Researcher: The target is a transposase IS200-like domain-containing protein from Acidobacteriota, possibly a single domain of it, and the binder is a 94-residue minibinder.

Target: MLDDYGFETYEENEFPQAYLLTFRTFGTWLHGDIRWSVGKSPRSKRESRLIQPNVPLNESMSEEMNQPPVVLNRRQREAVELAINEVCEHRGYSLRAVNARTNHVHSVVTAQVKPEGIVNAFKAYSTRKLRDENLFPRNLKVWSRGRSRRYLWKPRHVIGAIDYVLYSQGWVPFEDWMATWTPAEDDCD

Starting design: MALADYSRRARRLLKHQIRQIDRVLSAAADPEKYEEMLERIDDAEERELLERAARATPEQREELRRRLVRALEENPEMTFQELIDRAMEILDSM

In silico complex, binder last:
């Protein structure tokens, strides 16, 4: 049941206080970009384990999908966030935070359903809105198949995640953010 | 989330956002920090902000900081997107 940050875990209460949900645009990746990962951390990984941006891998992913990677502009990101908000309103989910970036979406959601269904709805409805507003071609994919989810079991974890999604500059990974975000200063809250 | 924490949350956010501005501007001015920060940034707009700040003069970066901090003090709950937008507007005015 228990995991460090809610991956595939289950608690006594059946549902966590919230989920931190992340999904990425089609064809984008964090470790496969040649500009980012080439040889930067040989000591932290064996060289054979170092995920080189690996031009063949990136090309293979693009060829497999037959379209270039998707990078969302401002209007597209606004439409995505609106679609997500509308899904939450329609389904009765509590959307605590949402932030659509150029290559991924973060959201904090409270709902008494499994997170897979939430992400699927977000992807489907945001895709529909983009197409209906003529912001994205109907014959191309918007989202990759993958997703990340974290189960937020404690109120402090929910508040920290909301702050991360809405106000973080995105220059700090979530785990590092939470490690330095502490309620030990309750007199400052 | 309780409404009672609204003001205290705003103060915490202000402190954090100023700290992040200082991290970005410090990286913009230091080639080693610049490369290190680029490794962590996966968003195209965040990357562009760092790159533009690095091309700015020291005086321009100092002015950018001052104007961003003032904007944050006037609106501590400025979202991440709003902060990027404001930074780009300030840079465009230079």
């Amino acid at each position: 049941m228990l995991d460090d940050y809610g991956f595939e875990t289950y608690e006594e209460n059946e549902f966590p206080q919230a989920y931190l949900l992340t999904f990425r645009t089609f064809g984008t990746w964090l470790h496969g970009d040649i500009r980012w990962s080439v040889g930067k951390s040989p000591r932290s990984k064996r060289e054979s384990r170092l995920i080189q941006p690996n031009v063949p891998l990136n090309e293979s992913m693009s060829e497999e999908m037959n379209q270039p990677p998707v990078v969302l502009n401002r209007r597209q990101r606004e439409a995505v966030e609106l679609a997500i908000n509308e899904v939450c309103e329609h389904r009765g989910y509590s959307l605590r935070a949402v932030n659509a970036r150029t290559n991924h979406v973060h959201s904090v959601v409270t709902a008494q359903v499994k997170p897979e269904g939430i992400v699927n709805a977000f992807k489907a409805y945001s895709t529909r809105k983009l197409r209906d507003e003529n912001l994205f071609p109907r014959n191309l994919k918007v989202w990759s198949r993958g997703r990340s989810r974290r189960y937020l079991w404690k109120p402090r974890h929910v508040i920290g995640a909301i702050d991360y999604v809405l106000y973080s500059q995105g220059w700090v990974p979530f785990e590092d953010w939470m490690a330095t975000w502490t309620p030990a200063e309750d007199d400052c809250d | 989330m309780a409404l009672a924490d609204y003001s205290r949350r705003a103060r915490r956010l202000l402190k954090h956002q100023i700290r992040q501005i200082d991290r970005v501007l410090s990286a913009a001015a230091d080639p080693e920090k610049y490369e290190e920060m680029l490794e962590r940034i996966d968003d195209a707009e965040e990357r562009e902000l760092l790159e533009r700040a690095a091309r700015a003069t020291p005086e321009q970066r100092e002015e950018l900081r001052r104007r961003l901090v003032r904007a944050l003090e006037e609106n501590p709950e400025m979202t991440f997107q709003e902060l990027i937008d404001r930074a780009m507007e300030i840079l465009d005015s230079m």

How does the binder sit?

Modeller: Every structure and binding outcome here is a computational prediction, not a measurement. The binder's first helix lies along target Asp163, Tyr167, Trp171, Val172 and Trp177. A loop and the start of its third helix meet target Arg77, Arg101, Thr102 and Asn103, while its fifth helix reaches target Arg74 and the stretch from Leu166 to Trp171. This design is our initial parent sequence, and any mutant that improves on the parent replaces it.

Researcher: What does p.Asp42Ile+p.Gln81Tyr do?

Modeller: The backbone of binder Asp42, in the loop, hydrogen-bonds to target Asn103. Binder Gln81, in helix five, touches target Arg74 and hydrogen-bonds to Arg77. Predicted affinity falls. Ile42 rests on target Gly170 without the backbone bond, and Tyr81 keeps the Arg77 bond but trades Arg74 for Arg101. Either mutation could be responsible.

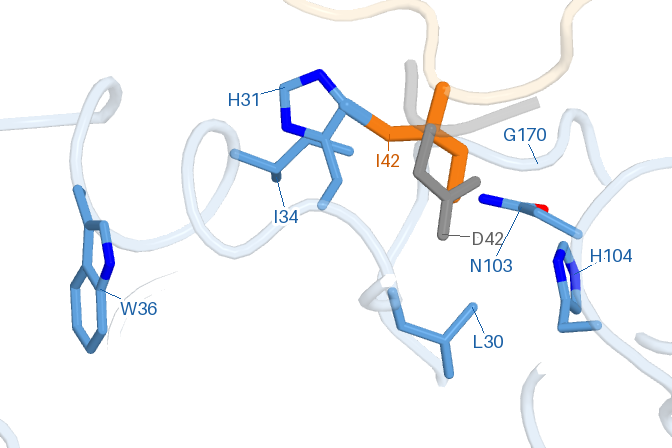
The p.Asp42Ile site near target Asn103 and Gly170, with the old side chain gray, the new one orange and target residues blue. In every panel, a dashed line is a polar contact in that particular model; the text follows the consensus of the predictions, so the two can differ.

Researcher: And p.Glu45Asp?

Modeller: Binder Glu45, in helix three, forms a salt bridge with target Arg77 and lies against Thr102. The mutation is computed to be unfavorable. Aspartate retains the bridge but loses Thr102, so the right charge seems insufficient without glutamate's reach.

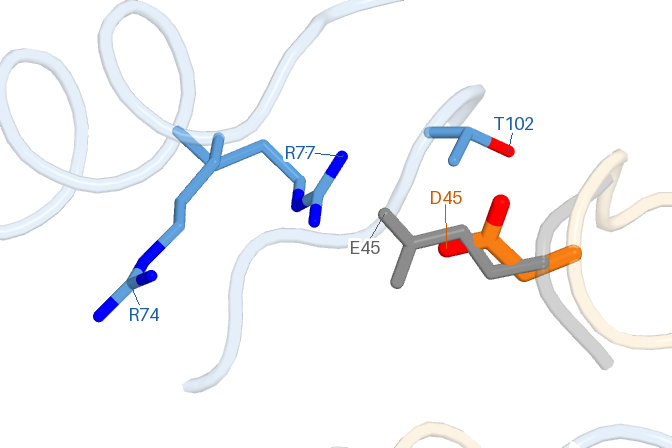
The p.Glu45Asp site with target Arg74, Arg77 and Thr102.

Researcher: How about p.Asp42Glu+p.Ala44Leu?

Modeller: Binder Asp42 has its backbone bond to target Asn103, while Ala44, in helix three, touches target Thr102 and bonds to it through the backbone. Predicted affinity rises, and this becomes the parent sequence. Both bonds survive, Glu42 adds a salt bridge to target Arg24, and Leu44 adds nonpolar contact with target Val71. Each longer side chain plausibly helps, though their shares are unknown.

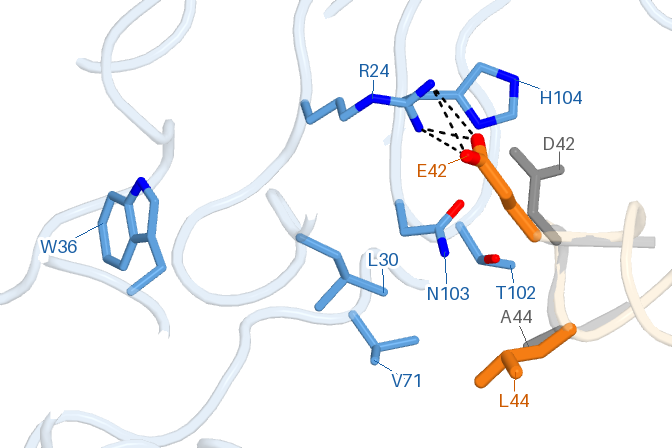
The p.Asp42Glu+p.Ala44Leu sites with target Arg24, Val71, Thr102 and Asn103.

Researcher: What happens with p.Glu45Lys?

Modeller: In this parent, binder Glu45 pairs with target Arg74, Arg77 and Arg101 and touches Thr102. Predicted affinity is far lower. Lys45 finds no stable partner, probably because its positive charge is repelled by the arginines that attracted glutamate.

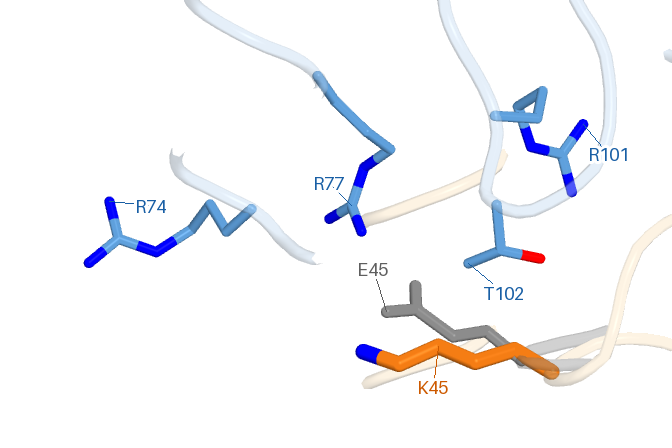
The p.Glu45Lys site with target Arg74, Arg77, Arg101 and Thr102.

Researcher: What about p.Phe80Tyr?

Modeller: Binder Phe80, in helix five, nestles among target Arg101, Tyr167, Ser168, Gln169 and Trp171, with a backbone bond to Leu166. The mutation is predicted to weaken binding. Tyr80 hydrogen-bonds to Trp171 and the Gln169 backbone, but the Leu166 bond disappears. Accommodating the hydroxyl may displace the residue enough to outweigh its new bonds.

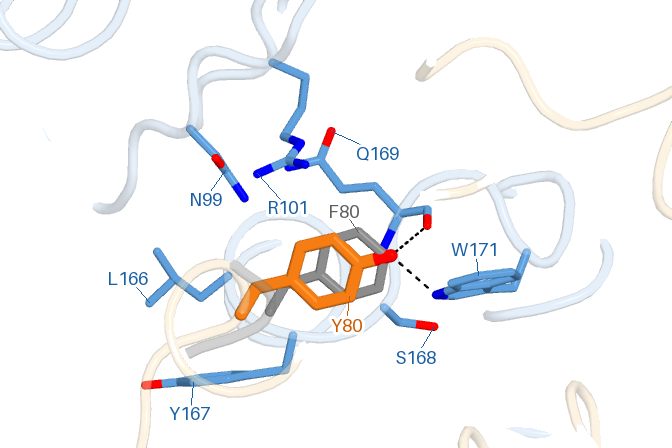
The p.Phe80Tyr site with target Arg101, Leu166, Tyr167, Gln169 and Trp171.

Researcher: And p.Leu13Tyr, in the first helix?

Modeller: Binder Leu13 sits against target Asp163 and Tyr167. Here predicted affinity falls. Tyr13 keeps only Tyr167, and binder Phe80 loses its backbone bond to target Leu166. The larger ring may disturb how neighboring parts of the binder settle.

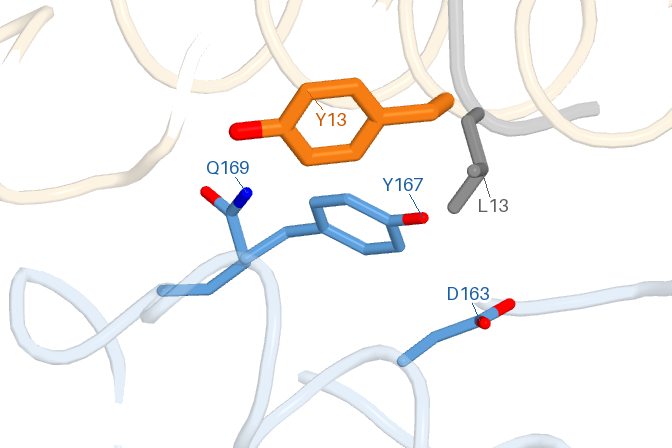
The p.Leu13Tyr site with target Asp163 and Tyr167.

Researcher: How does p.Phe80Pro+p.Gln81Asp fare?

Modeller: Binder Phe80 has the packing and backbone bond just described, and Gln81 touches target Arg74 and bonds to Arg77 and Arg101. The pair is computed to be unfavorable. Asp81 forms salt bridges with those arginines, but Pro80 touches only target Leu166, Tyr167 and Gln169. Proline lacks both an aromatic ring and a backbone NH, which may cancel any benefit from the aspartate.

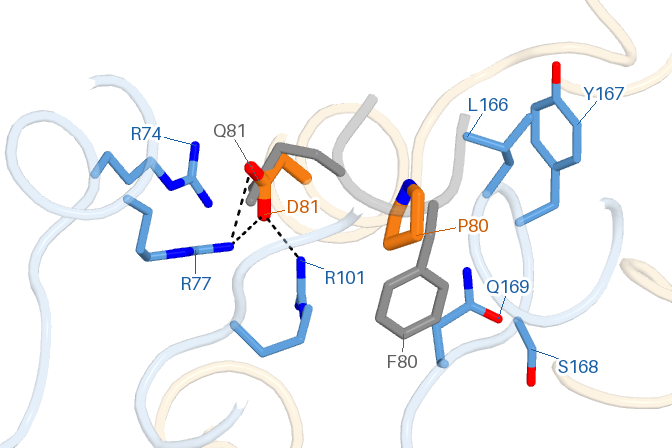
The p.Phe80Pro+p.Gln81Asp sites with target Arg74, Arg77, Arg101, Leu166 and Tyr167.

Researcher: What comes of p.Gln17Ile+p.Leu44Ala?

Modeller: Binder Gln17, in helix one, leans on target Tyr167, and Leu44 covers target Val71 and Thr102. Predicted affinity is lower. Ile17 still meets Tyr167, whereas Ala44 holds Thr102 but cannot reach Val71. That fits a useful role for leucine, although Ile17 may contribute and the first helix's contacts also change.

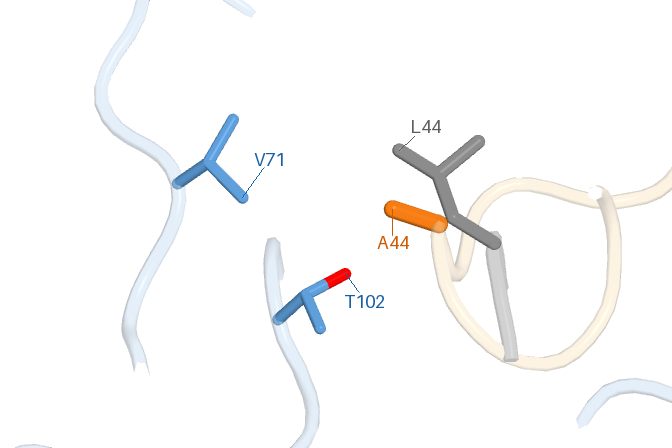
The p.Leu44Ala site with target Val71 and Thr102.

Researcher: And p.His16Leu+p.Phe80Pro?

Modeller: Binder His16, in helix one, touches target Trp177 and Trp181 and bonds to the Thr182 backbone. Phe80 sits between target Arg101 and the Leu166 to Trp171 stretch. Together the mutations are predicted to weaken binding greatly. The binder shifts, with Leu16 on target Asp163 and Trp177 and Pro80 touching only Tyr167. Proline is again a suspect, but its effect is not isolated.

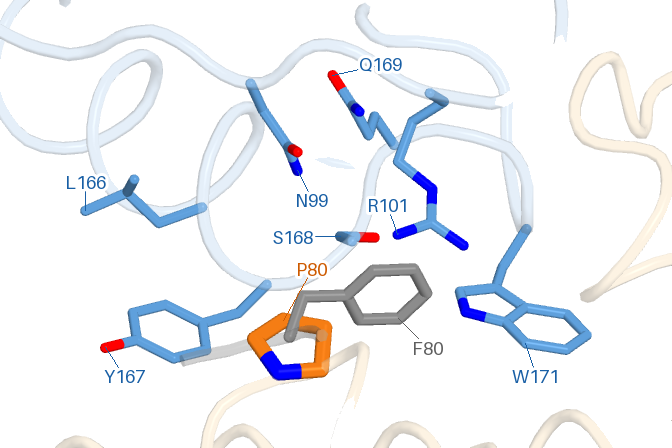
The p.Phe80Pro site with target Arg101, Leu166, Tyr167 and Trp171.

Researcher: What does p.Arg23Asn+p.Glu46Met do?

Modeller: Binder Arg23, in helix one, rests on target Val172, and Glu46, in helix three, on target Gly170 and Trp171. Predicted affinity falls. Asn23 makes no lasting contact, Met46 keeps only Trp171, and binder Leu49 loses that tryptophan. Thinner coverage of this target loop is a plausible cause.

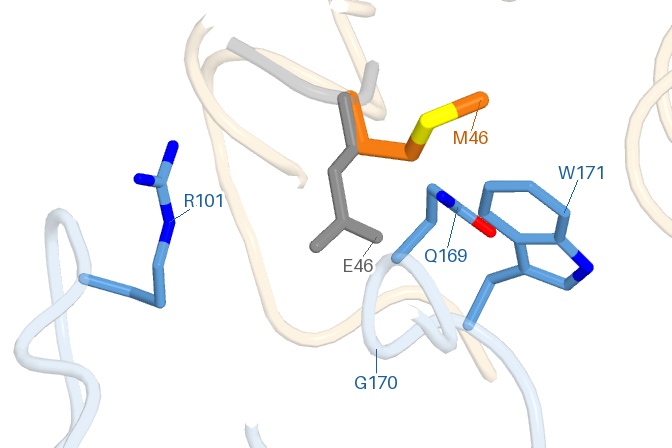
The p.Glu46Met site with target Gly170 and Trp171.

Researcher: How about p.Asp43Glu?

Modeller: Binder Asp43, in the loop, forms a salt bridge with target Arg101 and hydrogen-bonds to the side chain and backbone of Thr102. The mutation is computed to be strongly unfavorable. Glu43 makes the same contacts, so they do not explain the result. Some packing is lost elsewhere, perhaps because the extra length nudges the binder out of place.

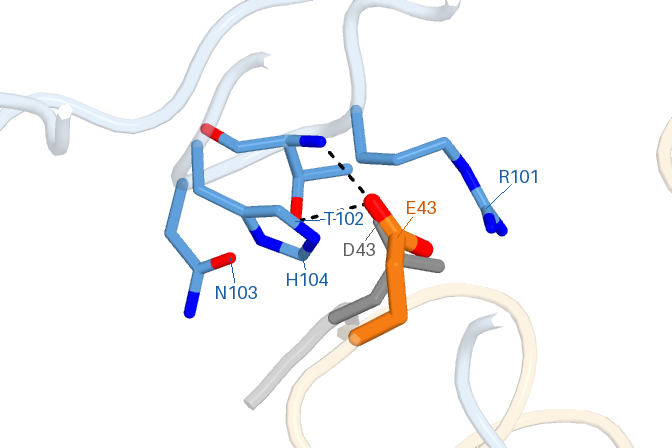
The p.Asp43Glu site with target Arg101 and Thr102.

Researcher: And p.His16Ile?

Modeller: Binder His16 has its contacts with target Trp177, Trp181 and the Thr182 backbone. Predicted affinity is higher, making this the parent sequence. Ile16 keeps only Trp177, so added contacts cannot account for the gain. An aliphatic side chain may suit the tryptophan surface better, and be cheaper to bury, than polar histidine.

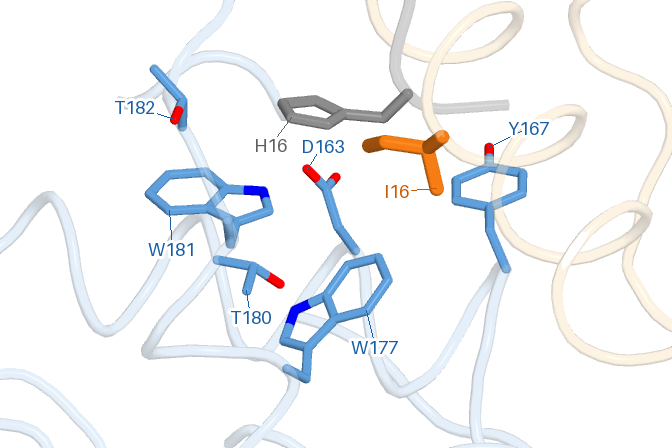
The p.His16Ile site with target Trp177, Trp181 and Thr182.

Researcher: What happens with p.Ile16Leu+p.Gln20Asn?

Modeller: Binder Ile16 touches target Trp177. A helical turn away, Gln20 bonds to target Ser168 and contacts Trp171 and Trp177. Predicted affinity is essentially unchanged, so the parent stays. Leu16 adds Trp181, while Asn20 keeps Ser168 and Trp171 but loses Trp177. Both swaps may be tolerated, or they may offset each other.

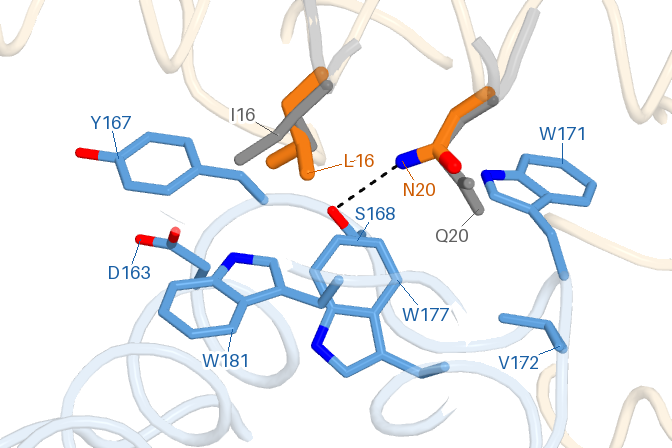
The p.Ile16Leu+p.Gln20Asn sites with target Ser168, Trp171, Trp177 and Trp181.

Researcher: What about p.Glu46Met+p.Phe80Leu?

Modeller: Binder Glu46 now touches target Trp171, and Phe80 touches target Arg101, Tyr167, Ser168 and Trp171. The combination is predicted to weaken binding. Both new side chains settle on target Gln169, and although Leu80 makes a backbone bond to Leu166, neither reaches Trp171. Binder Leu49 loses it too, again suggesting that covering this tryptophan matters.

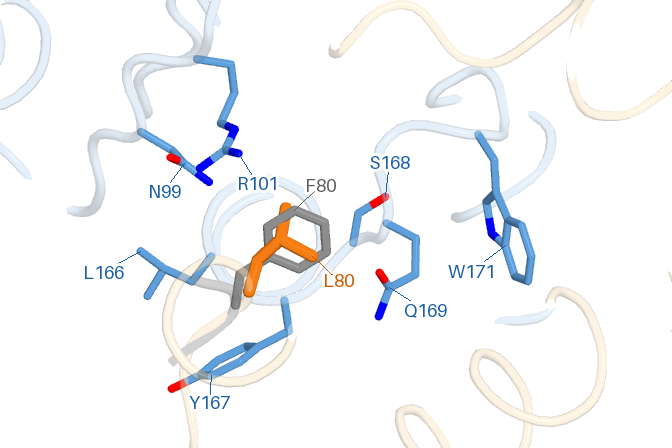
The p.Phe80Leu site with target Leu166, Tyr167, Gln169 and Trp171.

Researcher: And p.Glu46Arg?

Modeller: The parent's Glu46 lies against target Trp171. Predicted affinity falls sharply. Arg46 spreads over target Gln169, Gly170 and Trp171 and bonds to the Gln169 backbone, but brings a positive charge close to target Arg101. Repulsion probably outweighs those contacts, and binder Phe80 also loses target Tyr167 and Ser168.

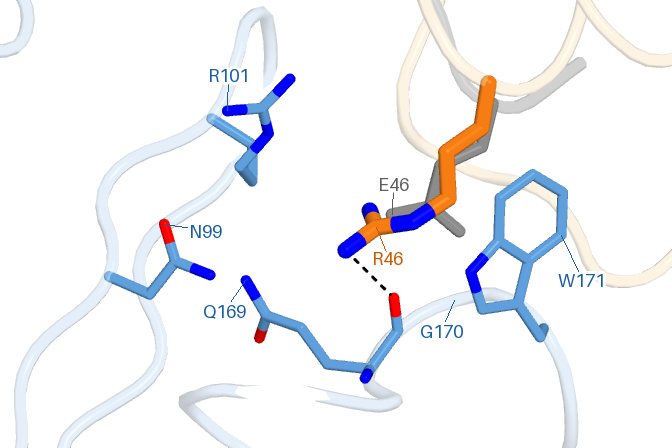
The p.Glu46Arg site with target Arg101, Gln169, Gly170 and Trp171.

Researcher: How does p.Arg47Leu+p.Gln81Tyr fare?

Modeller: Binder Arg47, in helix three, has no consistent target partner, while Gln81 touches target Arg74 and bonds to Arg77 and Arg101. Predicted affinity is much lower. The binder cannot be placed reliably, so there are no new contacts to interpret. Tyr81 has appeared in another unfavorable pair, but Arg47 might also support the binder's own fold.

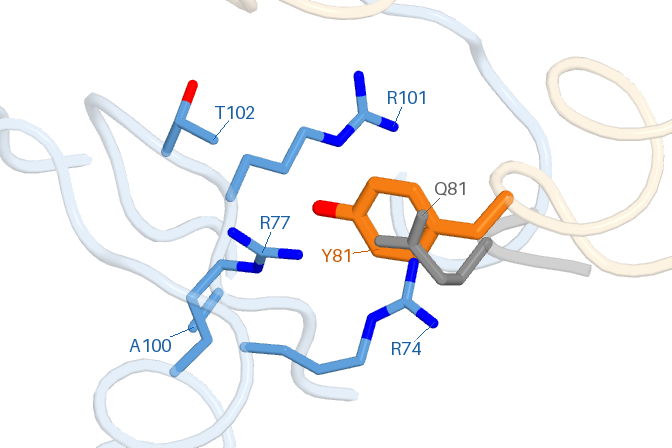
The p.Gln81Tyr site with target Arg74, Arg77 and Arg101.

Researcher: What does p.Arg8Pro+p.Glu46Gln do?

Modeller: Binder Arg8, in helix one, only grazes target Ala184, and Glu46 rests on target Trp171. The pair is predicted to strengthen binding and becomes the parent sequence. The binder shifts, with Pro8 brushing target Asp187. Gln46 keeps Trp171 and bonds to the Gln169 backbone, while binder Arg23 gains Trp171 and Phe80 loses it. A neutral amide can donate that bond without arginine's repulsion, but the proline may share the credit.

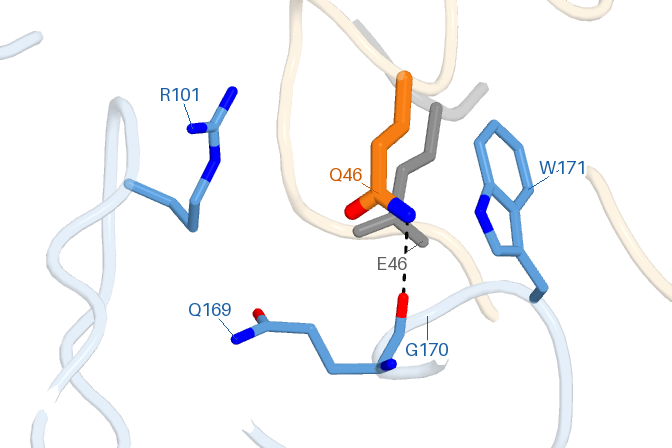
The p.Glu46Gln site with target Arg101, Gln169, Gly170 and Trp171.

Researcher: Which design is best overall?

Modeller: That last mutant, which carries p.Arg8Pro+p.His16Ile+p.Asp42Glu+p.Ala44Leu+p.Glu46Gln. Its predicted affinity is far higher than the starting design's, and its interface is modelled with confidence.

Final design: MALADYSPRARRLLKIQIRQIDRVLSAAADPEKYEEMLERIEDLEQRELLERAARATPEQREELRRRLVRALEENPEMTFQELIDRAMEILDSM

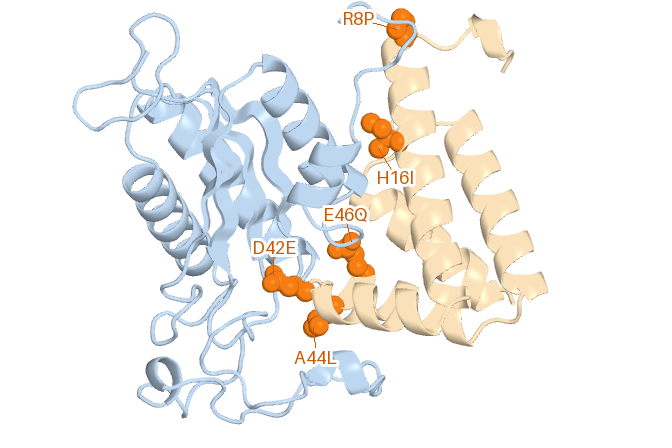
The final complex, with the target pale blue, the binder pale orange and side chains that differ from the start as orange spheres.

Researcher: So what does this target want from a binder?

Modeller: The predictions favor acids of the right length facing its arginines: binder Asp43 at target Arg101 and Thr102, and Glu45 at target Arg77 and Arg101. Binder Gln81 and Asp85 complete that patch around target Arg74. Glu42 reaching target Arg24 and Leu44 covering target Val71 are favored as a pair.

On the aromatic surface, they favor binder Leu13 against target Tyr167, an aliphatic residue such as Ile16 on target Trp177, and Phe80 between target Arg101 and Tyr167. Target Trp171 is best kept covered, here by binder positions 20, 23, 24, 37, 41, 46 and 49. Neutral, polar Gln46 fits there, at least alongside Pro8.

Above all, the predictions argue against positive charge at binder positions 45 and 46 and against lengthening Asp43. They also disfavor shortening Glu45 and placing tyrosine at 13 or 80. Proline or leucine at 80, methionine at 46 and tyrosine at 81 deserve caution, though each appears only in combination with another mutation.